# Shaping a minibinder against MraZ

The starting design is a helical minibinder of 68 residues with no well-defined seat on its target, the transcriptional regulator MraZ from an unclassified member of the Pelagibacteraceae. All structures and binding outcomes here are computed predictions, not experimental measurements.

Target sequence: MIMFLSSFFGIIDSKNRIAIPSSYRATIKETKEKVYLFKSLKYPCLEIHLASKINSLVKSFDEKDFFSKKNDHFKTAILSDLEEINIDNDGRFTLRETHQLFSKIKKEILFIGKGNHFEIWQQDLGEKHKLESRKKFK

Starting binder: LFELFKEFKDDHHIDYLLSIMKEVMSDSEEDFEKYAKRLAKYYKKNGDEGLFDFFMELLKEYFENENQ

Structure prediction before any mutation:
Amino acid sequence: MIMFLSSFFGIIDSKNRIAIPSSYRATIKETKEKVYLFKSLKYPCLEIHLASKINSLVKSFDEKDFFSKKNDHFKTAILSDLEEINIDNDGRFTLRETHQLFSKIKKEILFIGKGNHFEIWQQDLGEKHKLESRKKFK
Amino acid sequence: LFELFKEFKDDHHIDYLLSIMKEVMSDSEEDFEKYAKRLAKYYKKNGDEGLFDFFMELLKEYFENENQ
């Protein structure tokens, strides 16, 4: 079973690299899947997803509106922003400037597990999101 | 509309959603301006709270008008 749980503190280093938490790296390695990063549509954070999730997303587009020009434009807007990330032997990848600007990450990071994927937040924004989520649950 | 983009240029989440909307509505600048203005007004009032849900409502409305 693929599960990204808990939350973890992190930092971006002077070479713009981010170390993925060891438990998340172990989960990715077990799946042997490529992973993709993209800007979250729902939150001001970044998301890391497995390739199988991306394949499911693409299939859902084809099933719902297979002849619409609007669907083709929507697929372009979403899929063209995906970046396959390469995790090195030290468990790091380089965060591009466009993603740093989007997330407002300058140093401190909060990773938040969401089950089948995880999110990368600027720390203060991520902590606020966790607090707001707990309030809505109650 | 151009003035609304200038106002939000440093707010990357709203700017990202607006860029998606522009691509989706690339065949009609009139539709893009109409819906982008509504999204920007929502954001100015509410910030990120509910912004994605409202964005999806606007897209749904746009897609439903195509099917008429």
């Amino acid at each position: 079973m693929i599960m990204f749980l808990s939350s973890f503190f992190g930092i971006i280093d002077s070479k713009n690299r981010i170390a993925i938490p060891s438990s998340y790296r172990a989960t990715i390695k077990e799946t042997k899947e490529k992973v993709y990063l993209f800007k979250s549509l729902k939150y001001p954070c970044l998301e890391i997803h497995l390739a199988s999730k991306i394949n499911s997303l693409v299939k859902s587009f084809d099933e719902k509106d297979f002849f619409s020009k609007k669907n083709d434009h929507f697929k372009t807007a979403i899929l063209s922003d995906l970046e396959e990330i390469n995790i090195d032997n030290d468990g790091r990848f380089t965060l591009r400037e466009t993603h740093q600007l989007f997330s407002k990450i300058k140093k401190e990071i909060l990773f938040i597990g969401k089950g089948n994927h995880f999110e990368i937040w600027q720390q203060d924004l991520g902590e606020k999101h966790k607090l707001e989520s707990r309030k809505k649950f109650k | 509309l151009f003035e609304l983009f200038k106002e939000f240029k440093d707010d990357h989440h709203i700017d990202y959603l607006l860029s998606i909307m522009k691509e989706v509505m690339s065949d009609s600048e009139e539709d893009f301006e109409k819906y982008a203005k509504r999204l920007a007004k929502y954001y100015k009032k509410n910030g990120d709270e509910g912004l994605f849900d409202f964005f999806m409502e606007l897209l749904k409305e746009y897609f439903e008008n195509e099917n008429q």

Each mutant is built from, and compared with, the template, meaning the best design so far. Residues belong to the binder unless identified as the target's.

## 1. Positions 16, 17 and 49

With p.Tyr16Phe and p.Leu17Phe in helix 2 and p.Glu49Val in a loop, the modelled interface deteriorates. Together the edits remove a hydroxyl and a charge and add aromatic bulk. Neither design is placed reliably, so contacts cannot explain the loss.

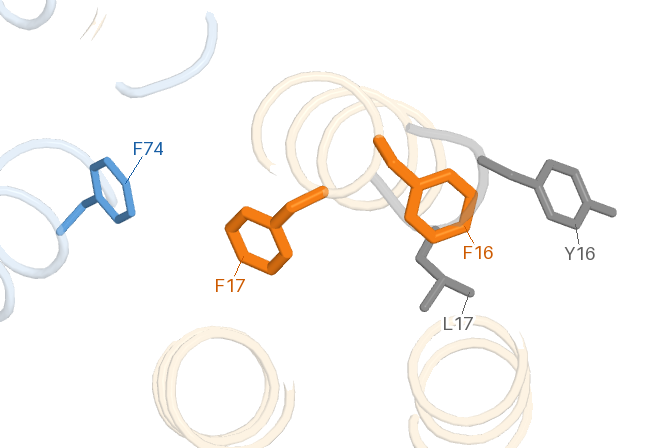
Edits p.Tyr16Phe and p.Leu17Phe with target Phe74, showing old side chains in gray, new ones in orange and target residues in blue. In every panel, a dashed line is a polar contact in that particular model; a bond that most other predictions lack is treated as absent in the text.

## 2. Positions 15, 16 and 23

Combining p.Asp15Asn, p.Tyr16Phe and p.Glu23Val leaves the modelled interface essentially unchanged. Helix 2 sheds two negative charges and a hydroxyl without finding a definite position. The starting design remains the template.

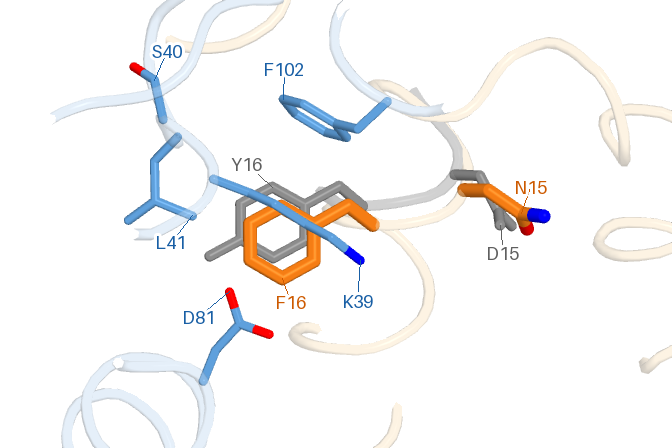
Edits p.Tyr16Phe and p.Asp15Asn with target Lys39, Leu41, Asp81 and Phe102.

## 3. Positions 13, 16 and 23

This mutant carries p.His13Tyr, p.Tyr16Leu and p.Glu23Gln, and the modelled interface deteriorates. Along helix 2, one ring grows, another disappears and an acid becomes an amide. Placement remains uncertain, and no single edit can be blamed.

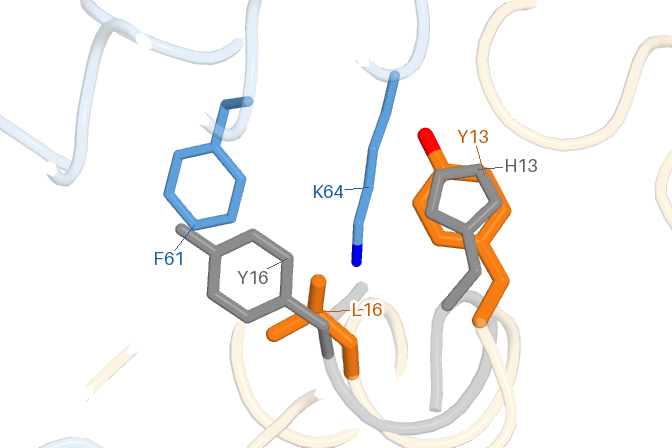
Edits p.His13Tyr and p.Tyr16Leu with target Phe61 and Lys64.

## 4. Position 27

After p.Asp27Glu, the modelled interface holds roughly steady. This loop side chain gains one methylene and keeps its charge, a conservative change that leaves the binder's position unresolved. It is not carried forward.

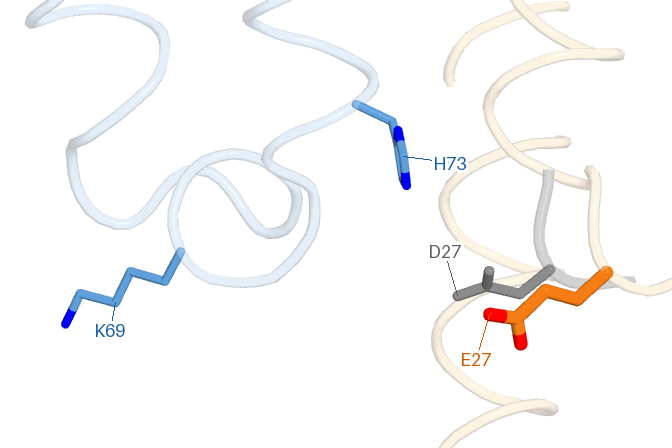
Edit p.Asp27Glu with target Lys69 and His73.

## 5. Positions 12, 16 and 27

When p.His12Val and p.Tyr16Gln join p.Asp27His, the modelled interface deteriorates. Helix 2 loses two rings and the following loop loses an acid, but there are no dependable contacts from which to read a cause.

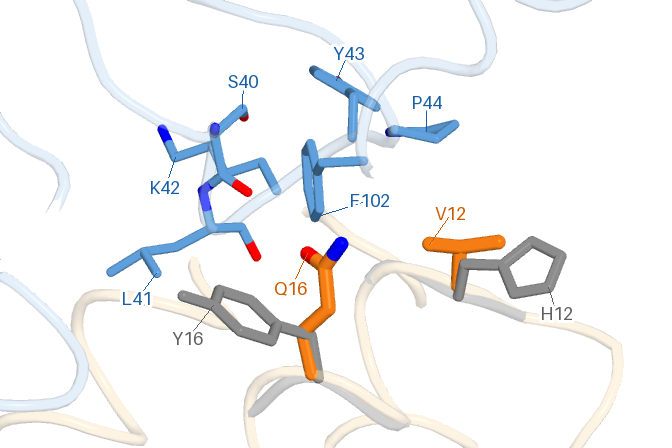
Edits p.Tyr16Gln and p.His12Val with target Ser40 through Pro44 and Phe102.

## 6. Position 52

With p.Phe52Tyr in helix 4, the modelled interface improves. The binder now has a defined seat, with Tyr52 resting against Leu41 and Lys42 in a target loop.

The only addition is a hydroxyl, and no hydrogen bond to the target appears for it. Plausibly, a ring with a polar tip suits this boundary between a hydrophobic and a charged side chain. This mutant becomes the template.

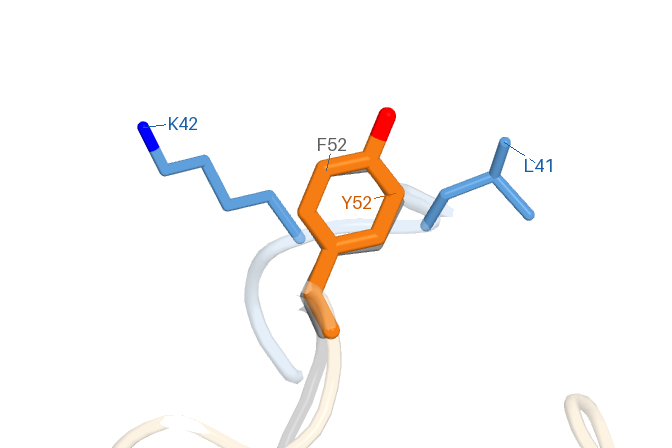
Edit p.Phe52Tyr with target Leu41 and Lys42.

## 7. Positions 20, 23 and 66

Under p.Ile20Leu, p.Glu23Ser and p.Glu66Tyr, the modelled interface deteriorates sharply. In the template's helix 2, Ile20 meets target Phe74, Ala77 and Ile78, while Glu23 lies against target His73 and Ala77. Glu66, in helix 4, touches target Lys70.

The mutant loses its defined seat. Leucine's different branching or serine's short reach could spoil the fit, as could the new ring.

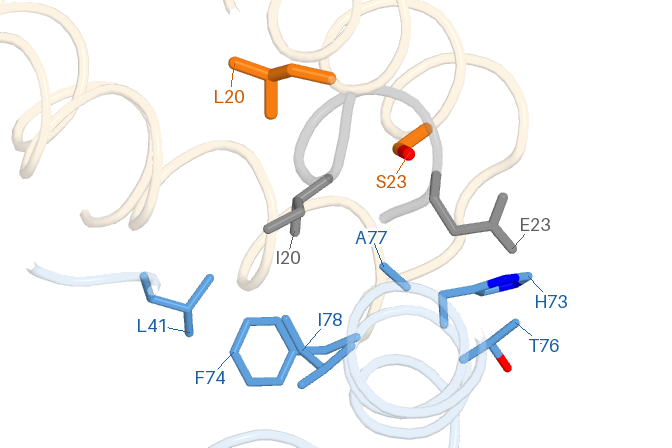
Edits p.Ile20Leu and p.Glu23Ser with target His73, Phe74, Ala77 and Ile78.

## 8. Positions 20, 26 and 60

Introducing p.Ile20Lys, p.Ser26Ile and p.Lys60Leu makes the modelled interface deteriorate, and placement becomes uncertain. Beforehand, loop residue Ser26 grazes target His73, and Lys60 in helix 4 lies against target Phe66. Putting a charge into Ile20's hydrophobic patch is a natural suspect, although that edit is not isolated.

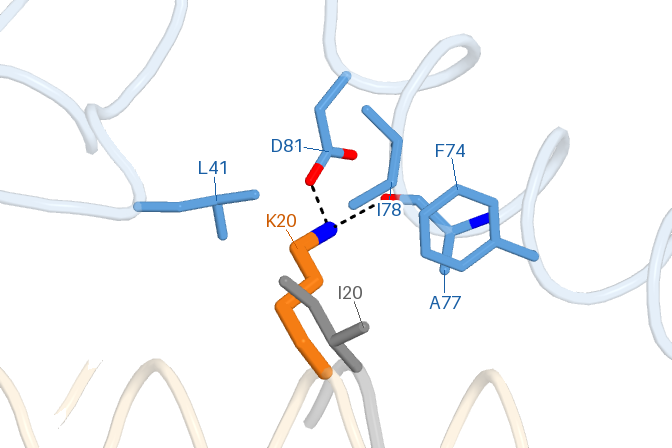
Edit p.Ile20Lys with target Leu41, Phe74, Ala77, Ile78 and Asp81.

## 9. Position 16

The edit is p.Tyr16His, and the modelled interface improves. Tyr16 leans on target Lys39, Leu41 and Phe102. Histidine gives up the leucine contact, keeps the other two and hydrogen-bonds to the backbone of target Lys39.

The smaller ring may let the binder settle differently: Ile20, Tyr52 and Leu59 now reach target Leu41, Phe61 and Phe67, respectively, while His13 leaves target Tyr43 and Pro44. His16 joins the template.

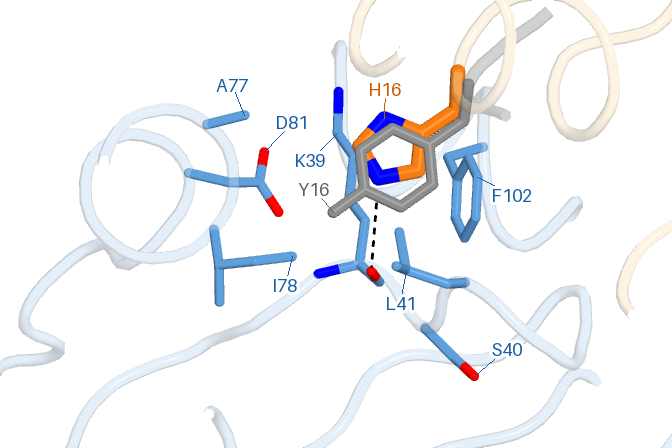
Edit p.Tyr16His with target Lys39, Leu41, Asp81 and Phe102.

## 10. Position 13

With p.His13Tyr alone, the modelled interface deteriorates. His13 hydrogen-bonds to the backbone of target Leu41. Tyrosine bonds to the backbones of both target Leu41 and Lys42, and nestles against those residues and target Tyr43, Pro44 and Phe102. Asp27 also gains a salt bridge to target Lys70.

However, Leu17 loses target Leu41 and Tyr52 loses target Phe61. That lost hydrophobic packing may outweigh the gains.

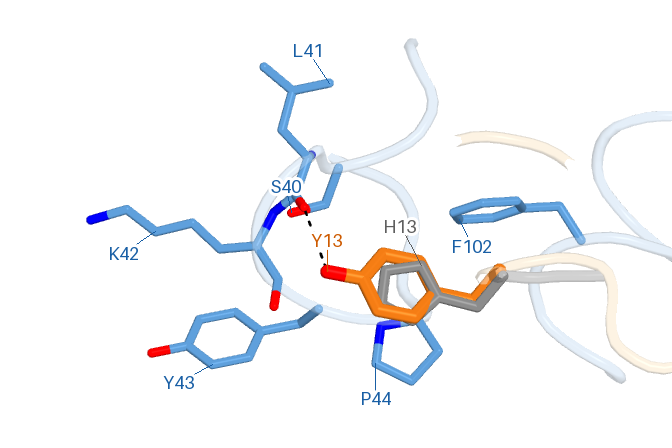
Edit p.His13Tyr with target Ser40 through Pro44 and Phe102.

## 11. Positions 13, 26 and 48

When p.His13Tyr comes with p.Ser26Lys and p.Asp48Glu, the modelled interface improves. Tyr13 again makes both backbone hydrogen bonds and covers target Leu41, Tyr43, Pro44 and Phe102. In the binder's loops, Lys26 lies against target His73, replacing serine's hydrogen bond, and Glu48 brushes target Pro44, whereas aspartate has no consistent partner.

His12 loses target Phe102 and Ile20 loses target Leu41, but the Leu17 and Tyr52 contacts survive. Since tyrosine alone is unfavorable, one or both loop edits probably make the difference. All three enter the template.

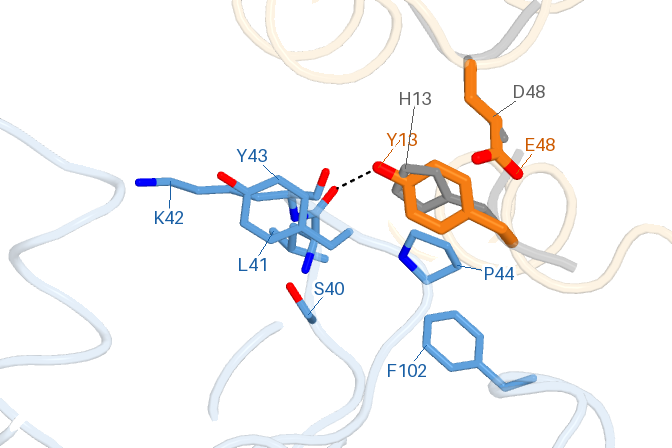
Edits p.His13Tyr and p.Asp48Glu with target Ser40 through Pro44 and Phe102.

## 12. Position 16

Following p.His16Val, the modelled interface deteriorates severely. The template's histidine sits against target Lys39 and Phe102, while the mutant has no reliable placement. Short, beta-branched valine probably cannot span that space, and it is also less comfortable in a helix.

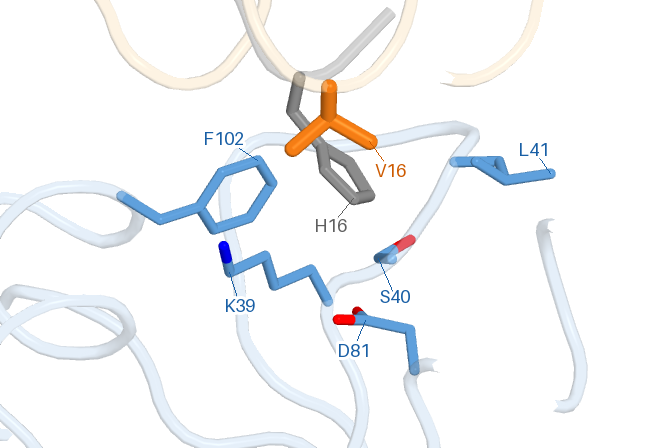
Edit p.His16Val with target Lys39, Leu41, Asp81 and Phe102.

## 13. Positions 13, 55 and 63

Here p.Tyr13Val accompanies p.Phe55Trp and p.Phe63Ile, and the modelled interface deteriorates greatly, leaving no clear binding position. Valine cannot reproduce Tyr13's side-chain hydrogen bonding. In helix 4, Phe55 only skims target Leu41, so tryptophan adds bulk at a marginal contact, while Phe63 gives up a ring that meets target Phe66, Phe67, Lys70 and Asn71. Any of these could contribute.

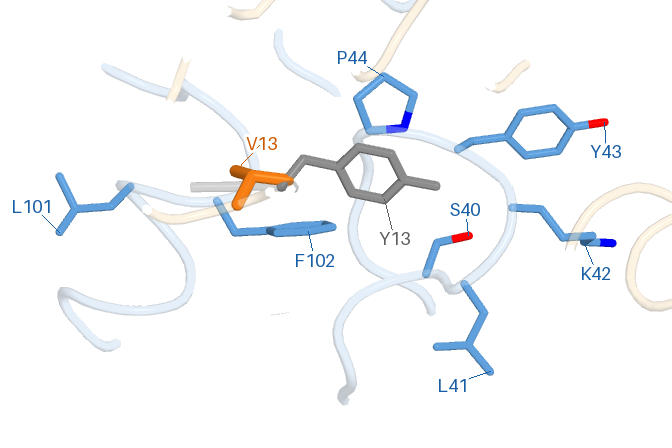
Edit p.Tyr13Val with target Ser40 through Pro44, Leu101 and Phe102.

## 14. Positions 17, 27 and 64

Together, p.Leu17Ala, p.Asp27Gly and p.Glu64Leu make the modelled interface deteriorate steeply. The template has Leu17 against target Leu41, Asp27 hydrogen-bonded to target His73, and Glu64 against target Phe66. The mutant no longer docks convincingly, perhaps because it combines lost packing with a more flexible loop.

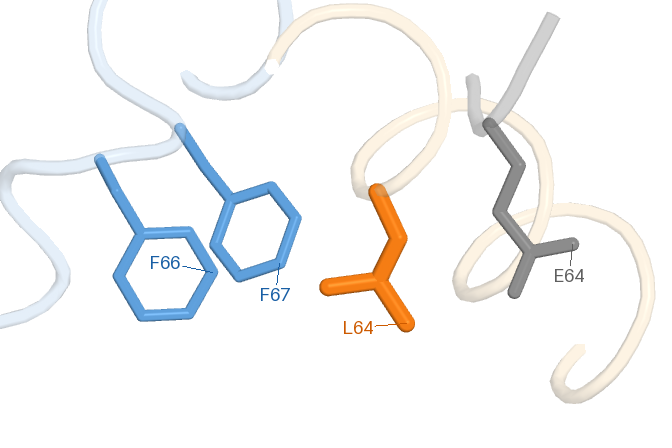
Edit p.Glu64Leu with target Phe66 and Phe67.

## 15. Positions 48, 63 and 67

With p.Glu48Ile, p.Phe63Val and p.Asn67Asp, the modelled interface improves. Ile48 turns a glancing touch on target Pro44 into proper packing, as suits two nonpolar side chains. Val63 lets go of target Asn71 but retains target Phe66, Phe67 and Lys70, so a ring is dispensable here.

Near the end of helix 4, Asp67 forms a salt bridge with target Lys70, which asparagine scarcely reaches. Tyr13 also adds packing against target Lys42. The credit cannot be divided, and all three edits pass into the template.

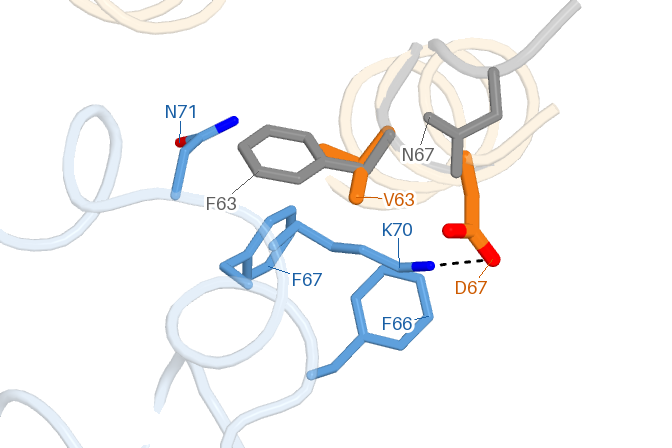
Edits p.Phe63Val and p.Asn67Asp with target Phe66, Phe67, Lys70 and Asn71.

## 16. Position 17

On its own, p.Leu17Ala makes the modelled interface deteriorate drastically. Alanine removes the branched tip that meets target Leu41, and the binder's position becomes indeterminate. Leu17 therefore seems important, whether through that contact or by supporting helix 2. The template keeps it.

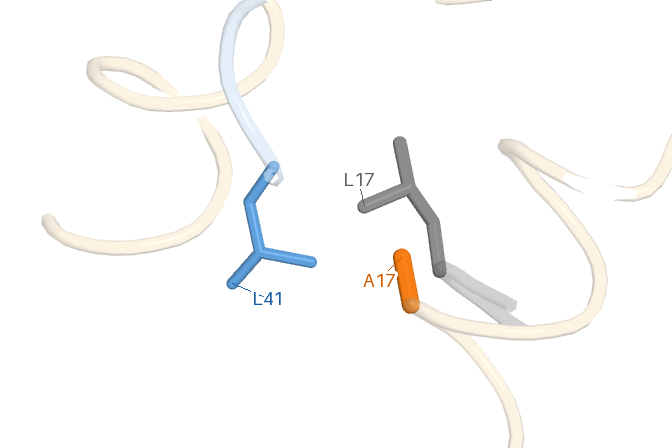
Edit p.Leu17Ala with target Leu41.

## The resulting design

The best design is mutant 15, whose modelled interface is confidently placed and greatly improved over the start. It carries p.His13Tyr, p.Tyr16His, p.Ser26Lys, p.Asp48Ile, p.Phe52Tyr, p.Phe63Val and p.Asn67Asp.

Final binder: LFELFKEFKDDHYIDHLLSIMKEVMKDSEEDFEKYAKRLAKYYKKNGIEGLYDFFMELLKEYVENEDQ

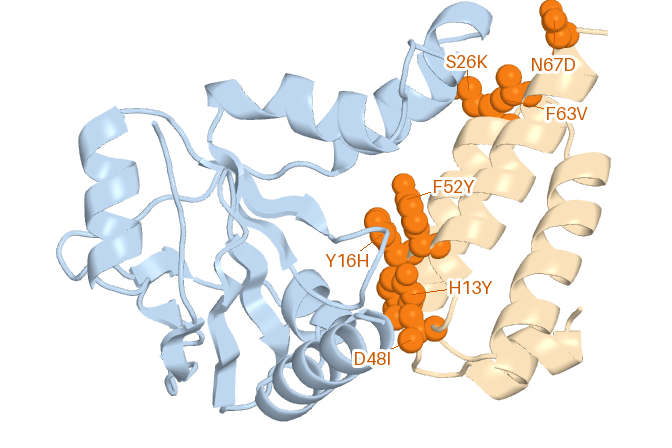
The final complex, with the target pale blue, the binder pale orange and side chains that differ from the start as orange spheres.

## What MraZ wants from a binder

The predictions favor a binder that covers two target patches. Around the target loop from Leu41 to Pro44, they favor leucine's hydrophobic bulk at 17, a small polar ring at 16 and tyrosine at 52, each supported by a single-edit mutant. His16 ends up against target Lys39, Asp81 and Phe102 without its earlier hydrogen bond, so its shape may matter most. Tyr13 bonds to the target loop's backbone, but is favored only alongside other edits. Nonpolar Ile48 covers target Pro44.

On the target's helical patch, Met56, Leu59 and Val63 supply hydrophobic surface for a cluster of target phenylalanines at 61, 66, 67 and 74. Polar residues line the rim, with Lys26 and Asp27 at target His73 and Asp67 opposite target Lys70. These preferences are less certain, resting on contacts and combined edits.

The predictions argue against alanine at 17 and valine at 16 and, more tentatively, against disturbing Ile20 or shrinking Tyr13. They also disfavor gaining contacts at one position at the cost of the packing around Leu17 and Tyr52.